# Designing a minibinder for a Stenotrophomonas DUF4189 protein

The target was a DUF4189 domain-containing protein from Stenotrophomonas.

Target sequence: MRTTIVVAMLLVAGSISTANAAQCYQGRATVRQNAPANMCTQVEKGYANTGKGPLTHEGCTAAKNQAATKLRARLQQTCRAYVQTNESCTVITAPTCT

Starting binder: NIIIIKIIKKIYKIQKEVIINKYEEIFEKLEDIYYKYLKIIRKNKKGSKRRERILRRIYQRIKKRIQRQKKKDIRILEKQLKIQILIVLLLA

Predicted complex (target, then binder):
């Protein structure tokens, strides 16, 4: 009886700790390495950003678009055309999917 | 009781992953802020190298402080895991 109660308390405490756990798609955006030096600097070619989306039909696309938007904001205008995203998303656990 | 320990370890992995991804997002936001201000500094060509060095130093200090907080959060979680497993083994 006491063992079951203690274990139940441990499981409840653990469940409360995971209350802000959501599974999300994660997208990633990078700069194409074949971008010409006059369009993207070598520093810019090292940049990367991530994005998140819900586990829904279009969530991976939303995650990739979020990543690409963040990355383009860091790049000079000529370099923005050389942003690429990974073909597939990974699934991560995070506090939110926004 | 092996089943209970497996559940505790699964919850721990979820909690750890949440912490890791929380801090990855914070680091990305910090880096974005850093490059926003770097872009502003580079528009003013005069004296920009000194201002860039100062900005870089501030960024690295803030990043290091956040890295220490992440390590602390994970350490607390690992201690909780060890205590939970010990309690299960002692009550079995």
């Amino acid at each position: 009886m006491r063992t079951t109660i203690v274990v139940a308390m441990l499981l409840v405490a653990g469940s409360i700790s995971t209350a802000n756990a959501a599974q999300c798609y994660q997208g990633r955006a990078t700069v194409r390495q074949n971008a010409p030096a006059n369009m993207c600097t070598q520093v810019e070619k090292g940049y990367a950003n991530t994005g998140k989306g819900p586990l829904t039909h279009e969530g991976c696309t939303a995650a990739k678009n979020q990543a690409a938007t963040k990355l383009r904001a860091r790049l000079q205008q000529t370099c923005r055309a050389y942003v690429q995203t990974n073909e597939s998303c990974t699934v991560i656990t995070a506090p939110t999917c926004t | 009781n092996i089943i209970i320990i497996k559940i505790i370890k699964k919850i721990y992995k979820i909690q750890k992953e949440v912490i890791i991804n929380k801090y990855e997002e914070i680091f990305e936001k910090l880096e974005d802020i850093y490059y926003k201000y770097l872009k502003i500094i580079r528009k003013n060509k005069k004296g920009s190298k000194r201002r860039e060095r100062i900005l870089r130093r501030i960024y690295q200090r803030i990043k290091k402080r956040i890295q220490r907080q992440k390590k602390k959060d994970i350490r607390i979680l690992e201690k909780q895991l060890k205590i939970q497993i010990l309690i299960v083994l002692l009550l079995a």

Nothing was tested at the bench: all structures and effects on binding are computed predictions.

## Along the binder's first helix

The first candidate changed binder Ile4, which packed against target Val7, to Val. We would expect this variant to bind about as well as the starting design, which remained the current lead. Val4 only grazed Val7, suggesting that close packing here mattered little.

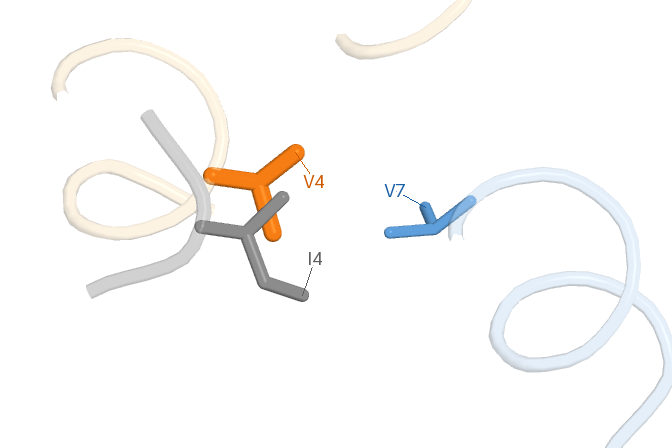
Ile4 to Val beside target Val7, with the old side chain gray, the new one orange and target residues blue. Only one of the repeated predictions is pictured each time, with dashes for its possible hydrogen bonds; the discussion ignores those that don't recur across predictions.

The next candidate combined Gln15 to Asn, Glu28 to Tyr and Gln84 to Glu. Gln15 had brushed target Gly14, Ser17 and Thr18, Glu28 had hydrogen-bonded to target Asn49 and Thr50, and Gln84 had no steady partner. Predicted binding worsened, and no reliable pose emerged. A bulky ring may have disrupted Glu28's polar contacts, but no mutation could be singled out.

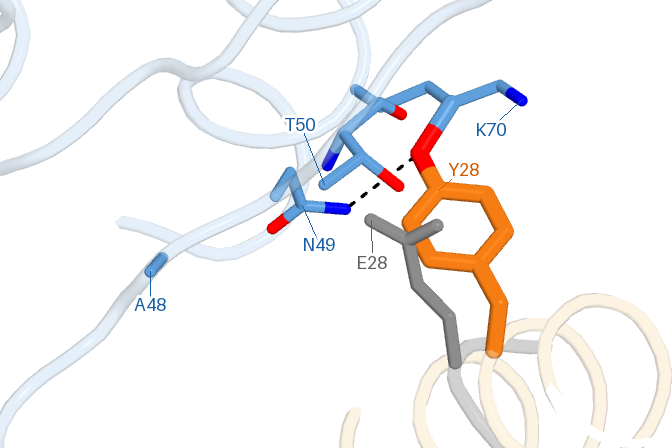
Glu28 to Tyr near target Asn49, Thr50 and Lys70.

Another candidate joined Ile11 to Lys, Glu28 to Ser and Asp32 to Thr. Ile11 had rested on target Gly14, while Glu28 bonded to Asn49 and Thr50, and Asp32 bonded to Asn49 and formed a salt bridge with target Arg74. Association was predicted to be less favorable than for the current lead, and the binder's placement was uncertain. Burying a charge and removing two carboxylates were both plausible causes.

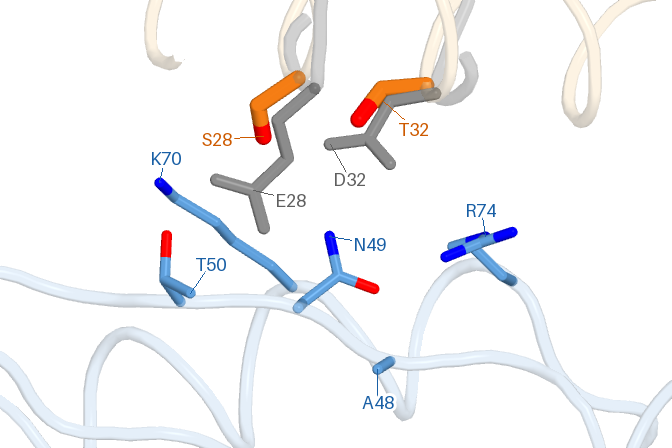
Glu28 to Ser and Asp32 to Thr, laid onto the earlier design's pose, near target Asn49, Thr50 and Arg74.

Binder Ile14, in light contact with target Thr18, Ala21 and Thr93, was changed to Met. The modelled interaction weakened, leaving no trustworthy pose. Such faint contacts did not explain the loss, though a compact, branched side chain may have fitted better than a flexible one.

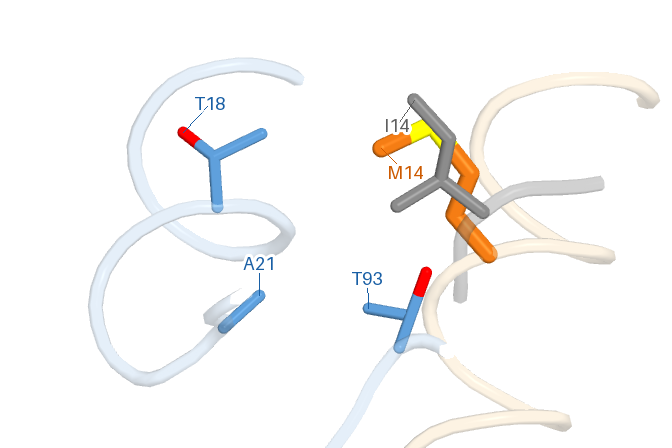
Ile14 to Met near target Thr18, Ala21 and Thr93.

Gln15 to Glu put a charge on the binder side chain that skimmed target Gly14, Ser17 and Thr18. This candidate was a weaker predicted hit than the current lead and could not be placed with confidence. Those uncharged neighbors perhaps offered too little compensation for stripping water from a carboxylate.

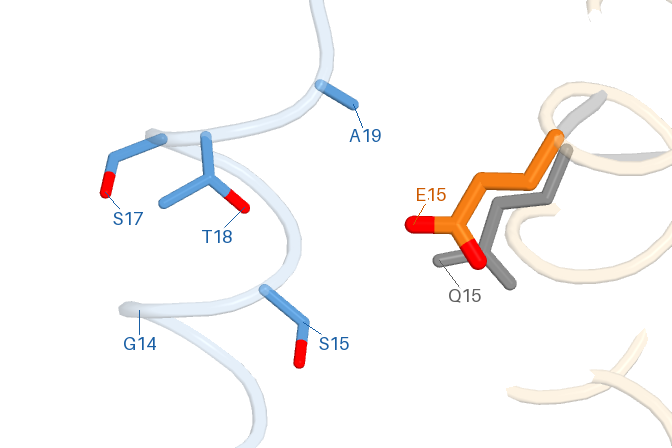
Gln15 to Glu near target Gly14, Ser17 and Thr18.

## The binder's loop and second helix

Binder Lys46, a loop residue without lasting target contact, was changed to Ile. We would expect binding on par with the current lead, which was kept. Ile46 also found no partner, which probably explained the indifference.

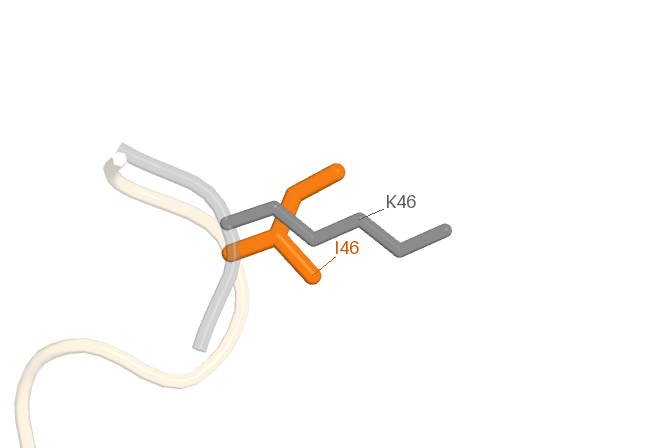
Lys46 to Ile, with the old binder laid onto the new pose and no target residue close enough to draw.

Leu91 to Arg altered the end of the second helix, where the leucine packed against target Thr3 and Val6. Computed binding worsened, and the pose became unreliable. A long, charged side chain was probably a poor match for this largely nonpolar patch.

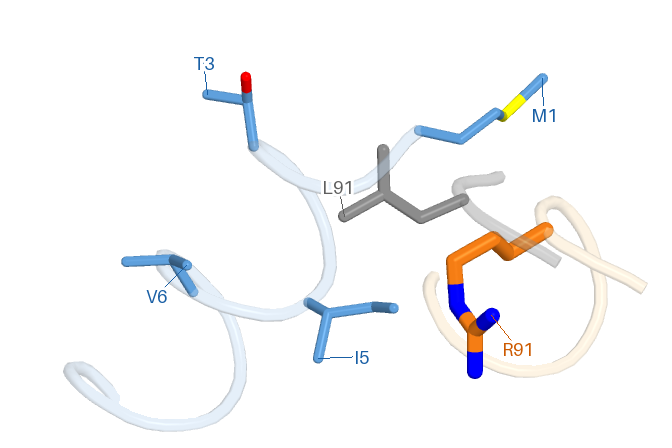
Leu91 to Arg near target Thr3 and Val6.

## Facing the target's strands

Glu28 to Arg reversed the charge of the binder residue hydrogen-bonded to target Asn49 and Thr50. Predicted association was disfavored relative to the current lead, with no dependable pose. Arginine cannot accept hydrogen bonds as a carboxylate does, and nearby target Lys70 may have repelled it.

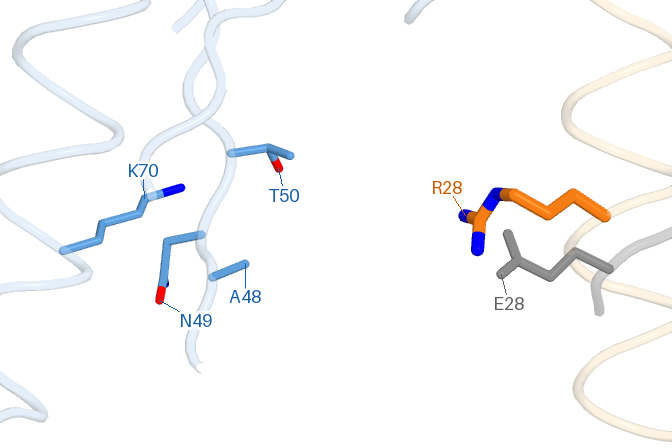
Glu28 to Arg near target Asn49, Thr50 and Lys70.

Glu25 to Asp shortened the binder side chain that formed a salt bridge with target Lys52. The modelled interaction strengthened, and this candidate became the current lead. The bridge persisted, so the contacts alone did not explain the gain. The shorter acid may have given up less freedom in forming it.

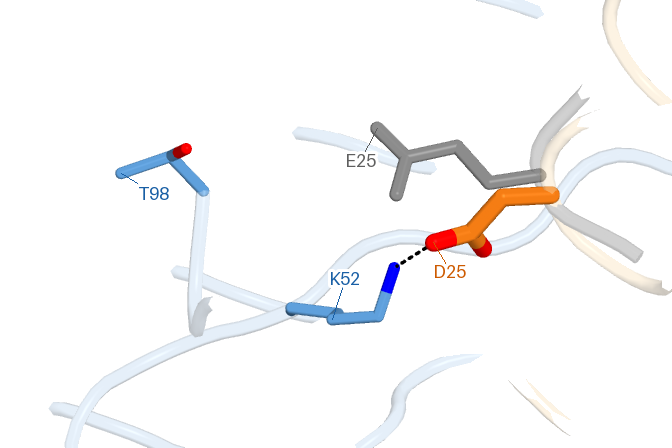
Glu25 to Asp near target Lys52 and Thr98.

Binder Glu17, which packed on target Thr93 and hydrogen-bonded to both its side chain and backbone, was changed to Arg. The result was a far weaker predicted hit than the current lead, and its position was unresolved. This strand likely needed a hydrogen-bond acceptor, a role that arginine could not fill.

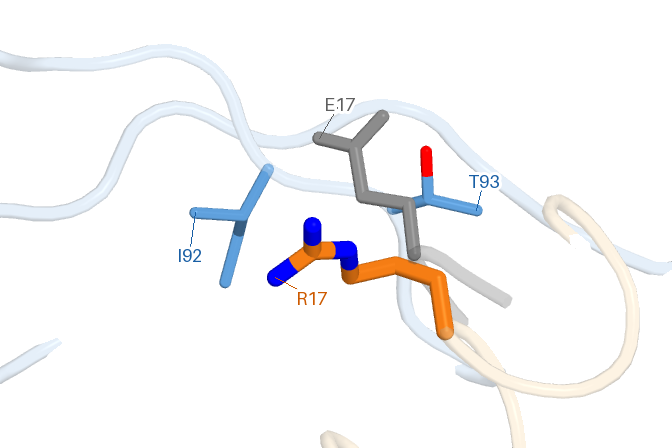
Glu17 to Arg near target Ile92 and Thr93.

Binder Glu24, which had no steady target contact, was changed to His. We would expect much stronger binding from this variant, and it replaced the current lead. His24 formed a hydrogen bond to target Thr50, already a partner of Glu28. The imidazole apparently put an idle position to work, and removing a charge beside binder Asp25 and Glu28 may also have helped.

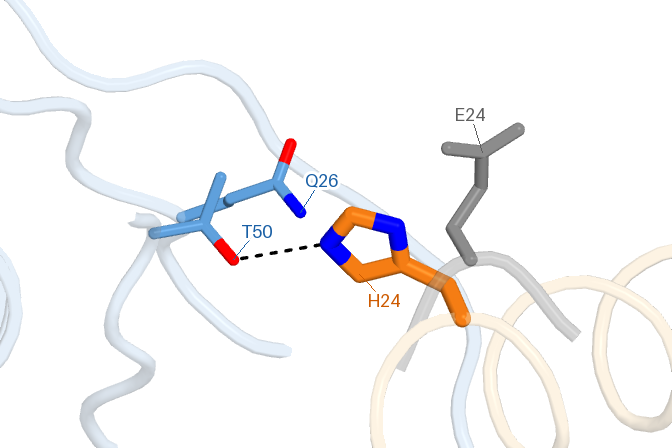
Glu24 to His near target Gln26 and Thr50.

## Around target Arg74 and away from it

One candidate combined Asp32 to Asn, Lys36 to Ile and Leu90 to Ile. Asp32 had bonded to target Asn49 and paired with Arg74, while the other two lacked stable contacts. Predicted binding improved, and all three mutations were carried forward into the current lead.

Asn32 hydrogen-bonded to both Asn49 and Arg74, Ile36 packed against target Ala73 and Arg74, and Ile90 remained unengaged. Binder Lys39 also gained a hydrogen bond to the backbone of target Leu75. Replacing a positive charge beside Arg74 with nonpolar packing was a plausible benefit, although the mutations were never tested separately.

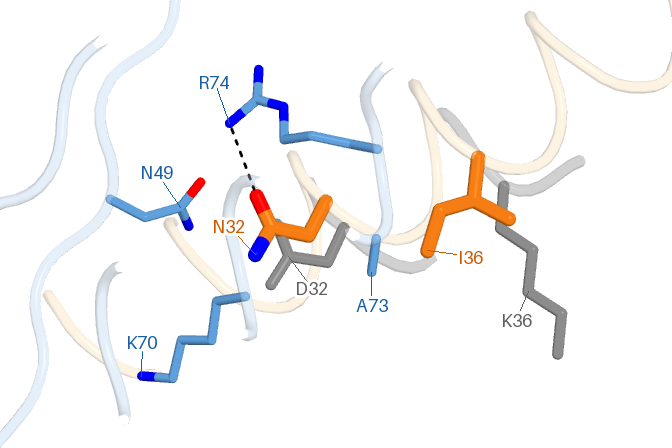
Asp32 to Asn and Lys36 to Ile near target Asn49, Ala73 and Arg74.

Ile85 to Val trimmed a second-helix residue that had no consistent target partner. Predicted association was on par with the current lead, so the mutation was not kept. Val85 likewise stayed out of contact, and a hydrogen bond gained between binder Glu17 and target Thr93 brought no evident benefit.

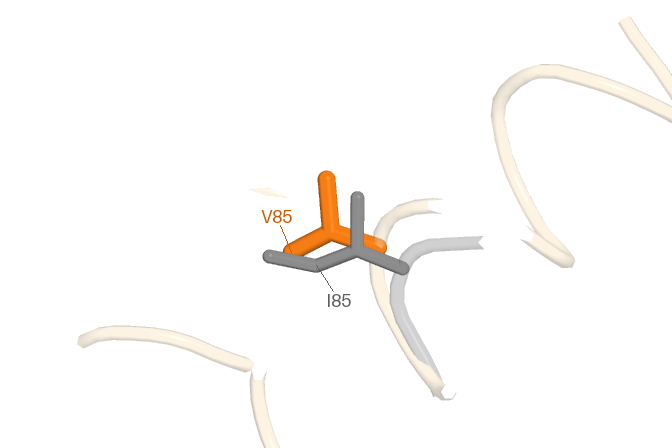
Ile85 to Val, with no target residue close enough to draw.

Glu31 to Asn neutralized a binder residue that formed a salt bridge with target Arg74 in the current lead. The modelled interaction stayed about as strong, and the lead was retained. Asn31 hydrogen-bonded to Arg74, binder Asn32 packed against that arginine, and Gln15 packed on target Ser17, while Ile36 lost touch with Ala73. A neutral acceptor thus seemed an adequate substitute for the charge.

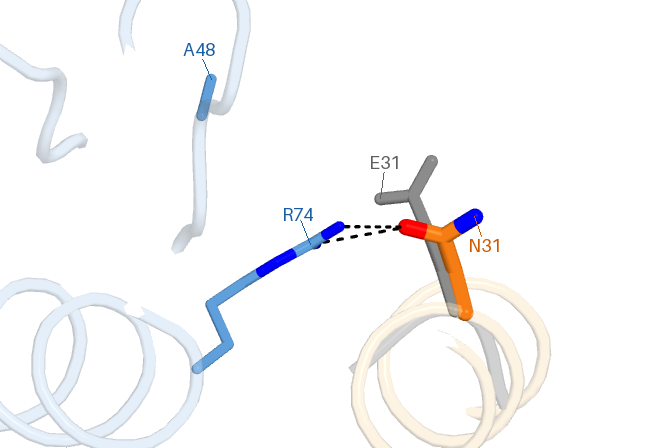
Glu31 to Asn near target Ala48 and Arg74.

## Across the length of the interface

Ile11 to Glu, Val18 to Glu and Ile36 to Tyr were made together. Ile11 had lain against target Gly14, Val18 against Ala21, Thr93, Ala94 and Pro95, and Ile36 against Ala73 and Arg74. This binder was a much weaker predicted hit than the current lead, with no credible pose. Charges on two nonpolar contacts may have been costly, though the larger tyrosine could also have contributed.

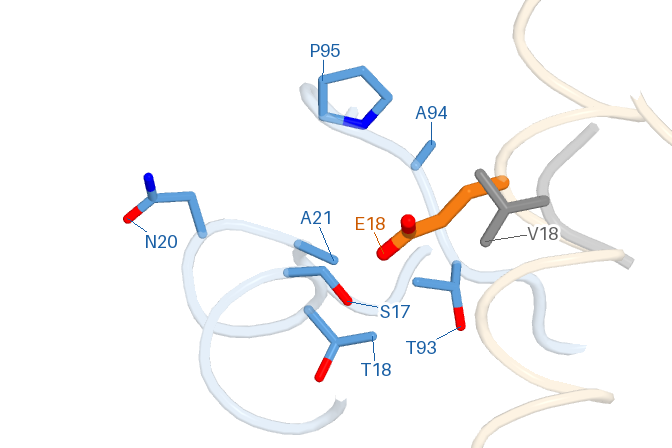
Val18 to Glu near target Ala21, Thr93, Ala94 and Pro95.

Another candidate carried Ile7 to Val, Glu28 to Gln and Leu91 to Ile. Ile7 had packed on target Leu11. Glu28 had engaged Asn49 and Thr50 and, in the current lead, formed a salt bridge with Lys70. Leu91 had touched Val6 and made a backbone hydrogen bond to Thr3. We would expect far weaker binding, and the lead stood.

Val7 lost its contact, and Gln28 kept the hydrogen bonds to Thr50 but not the salt bridge. Ile91 retained only Val6. Elsewhere, binder Val18 lost Ala94 and Ile36 lost Ala73, while Glu17 gained a bond to Thr93. The lost bridge and thinner packing could both have mattered.

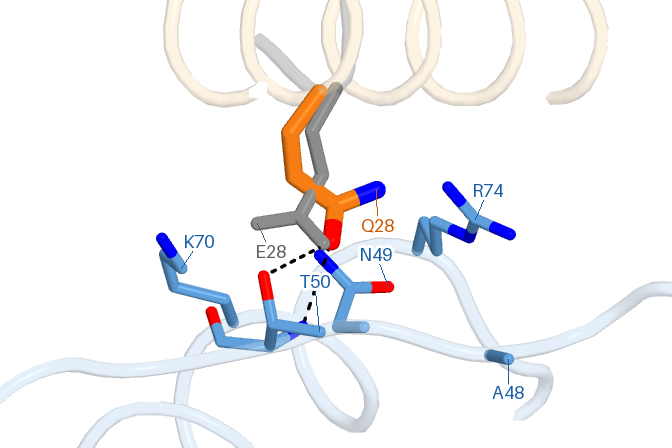
Glu28 to Gln near target Asn49, Thr50 and Lys70.

## The whole interface

The best design carried Glu24 to His, Glu25 to Asp, Asp32 to Asn, Lys36 to Ile and Leu90 to Ile. It had a confidently modelled interface and was predicted to bind far better than the starting design.

Final binder: NIIIIKIIKKIYKIQKEVIINKYHDIFEKLENIYYIYLKIIRKNKKGSKRRERILRRIYQRIKKRIQRQKKKDIRILEKQLKIQILIVLILA

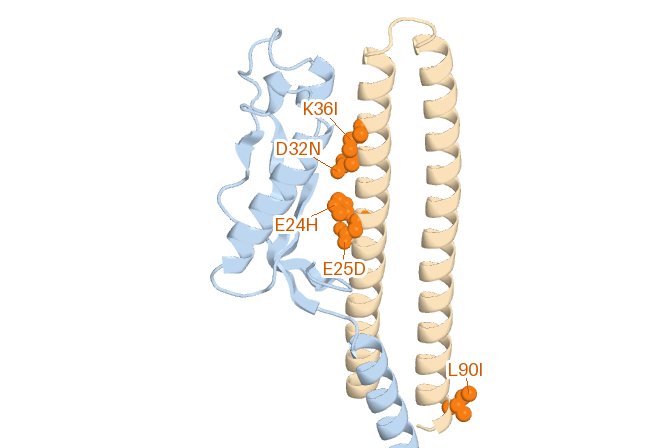
The final complex, with the target pale blue, the binder pale orange and side chains that differ from the start as orange spheres.

The predictions favored a long binder helix presenting polar groups to the target's strands: Glu17 for Thr93, His24 for Thr50, and the short acid Asp25 for Lys52. They also favored Glu28, spanning Asn49, Thr50 and Lys70. Every candidate that replaced it fared worse, though only arginine was tried alone. Beside target Arg74, either an acid or an amide served at binder position 31, while Asn32 and nonpolar Ile36 were favored as part of one combined change.

Elsewhere, the predictions favored keeping binder Ile14, neutral Gln15 and hydrophobic Leu91. Nonpolar Ile7, Ile11 and Val18 also looked worth preserving, on the weaker evidence of combined mutations. Positions 4, 46 and 85 tolerated the substitutions tried. The changes to avoid, by these predictions, were arginine in place of the acceptors at 17 and 28, and charge against the target's uncharged N-terminal helix.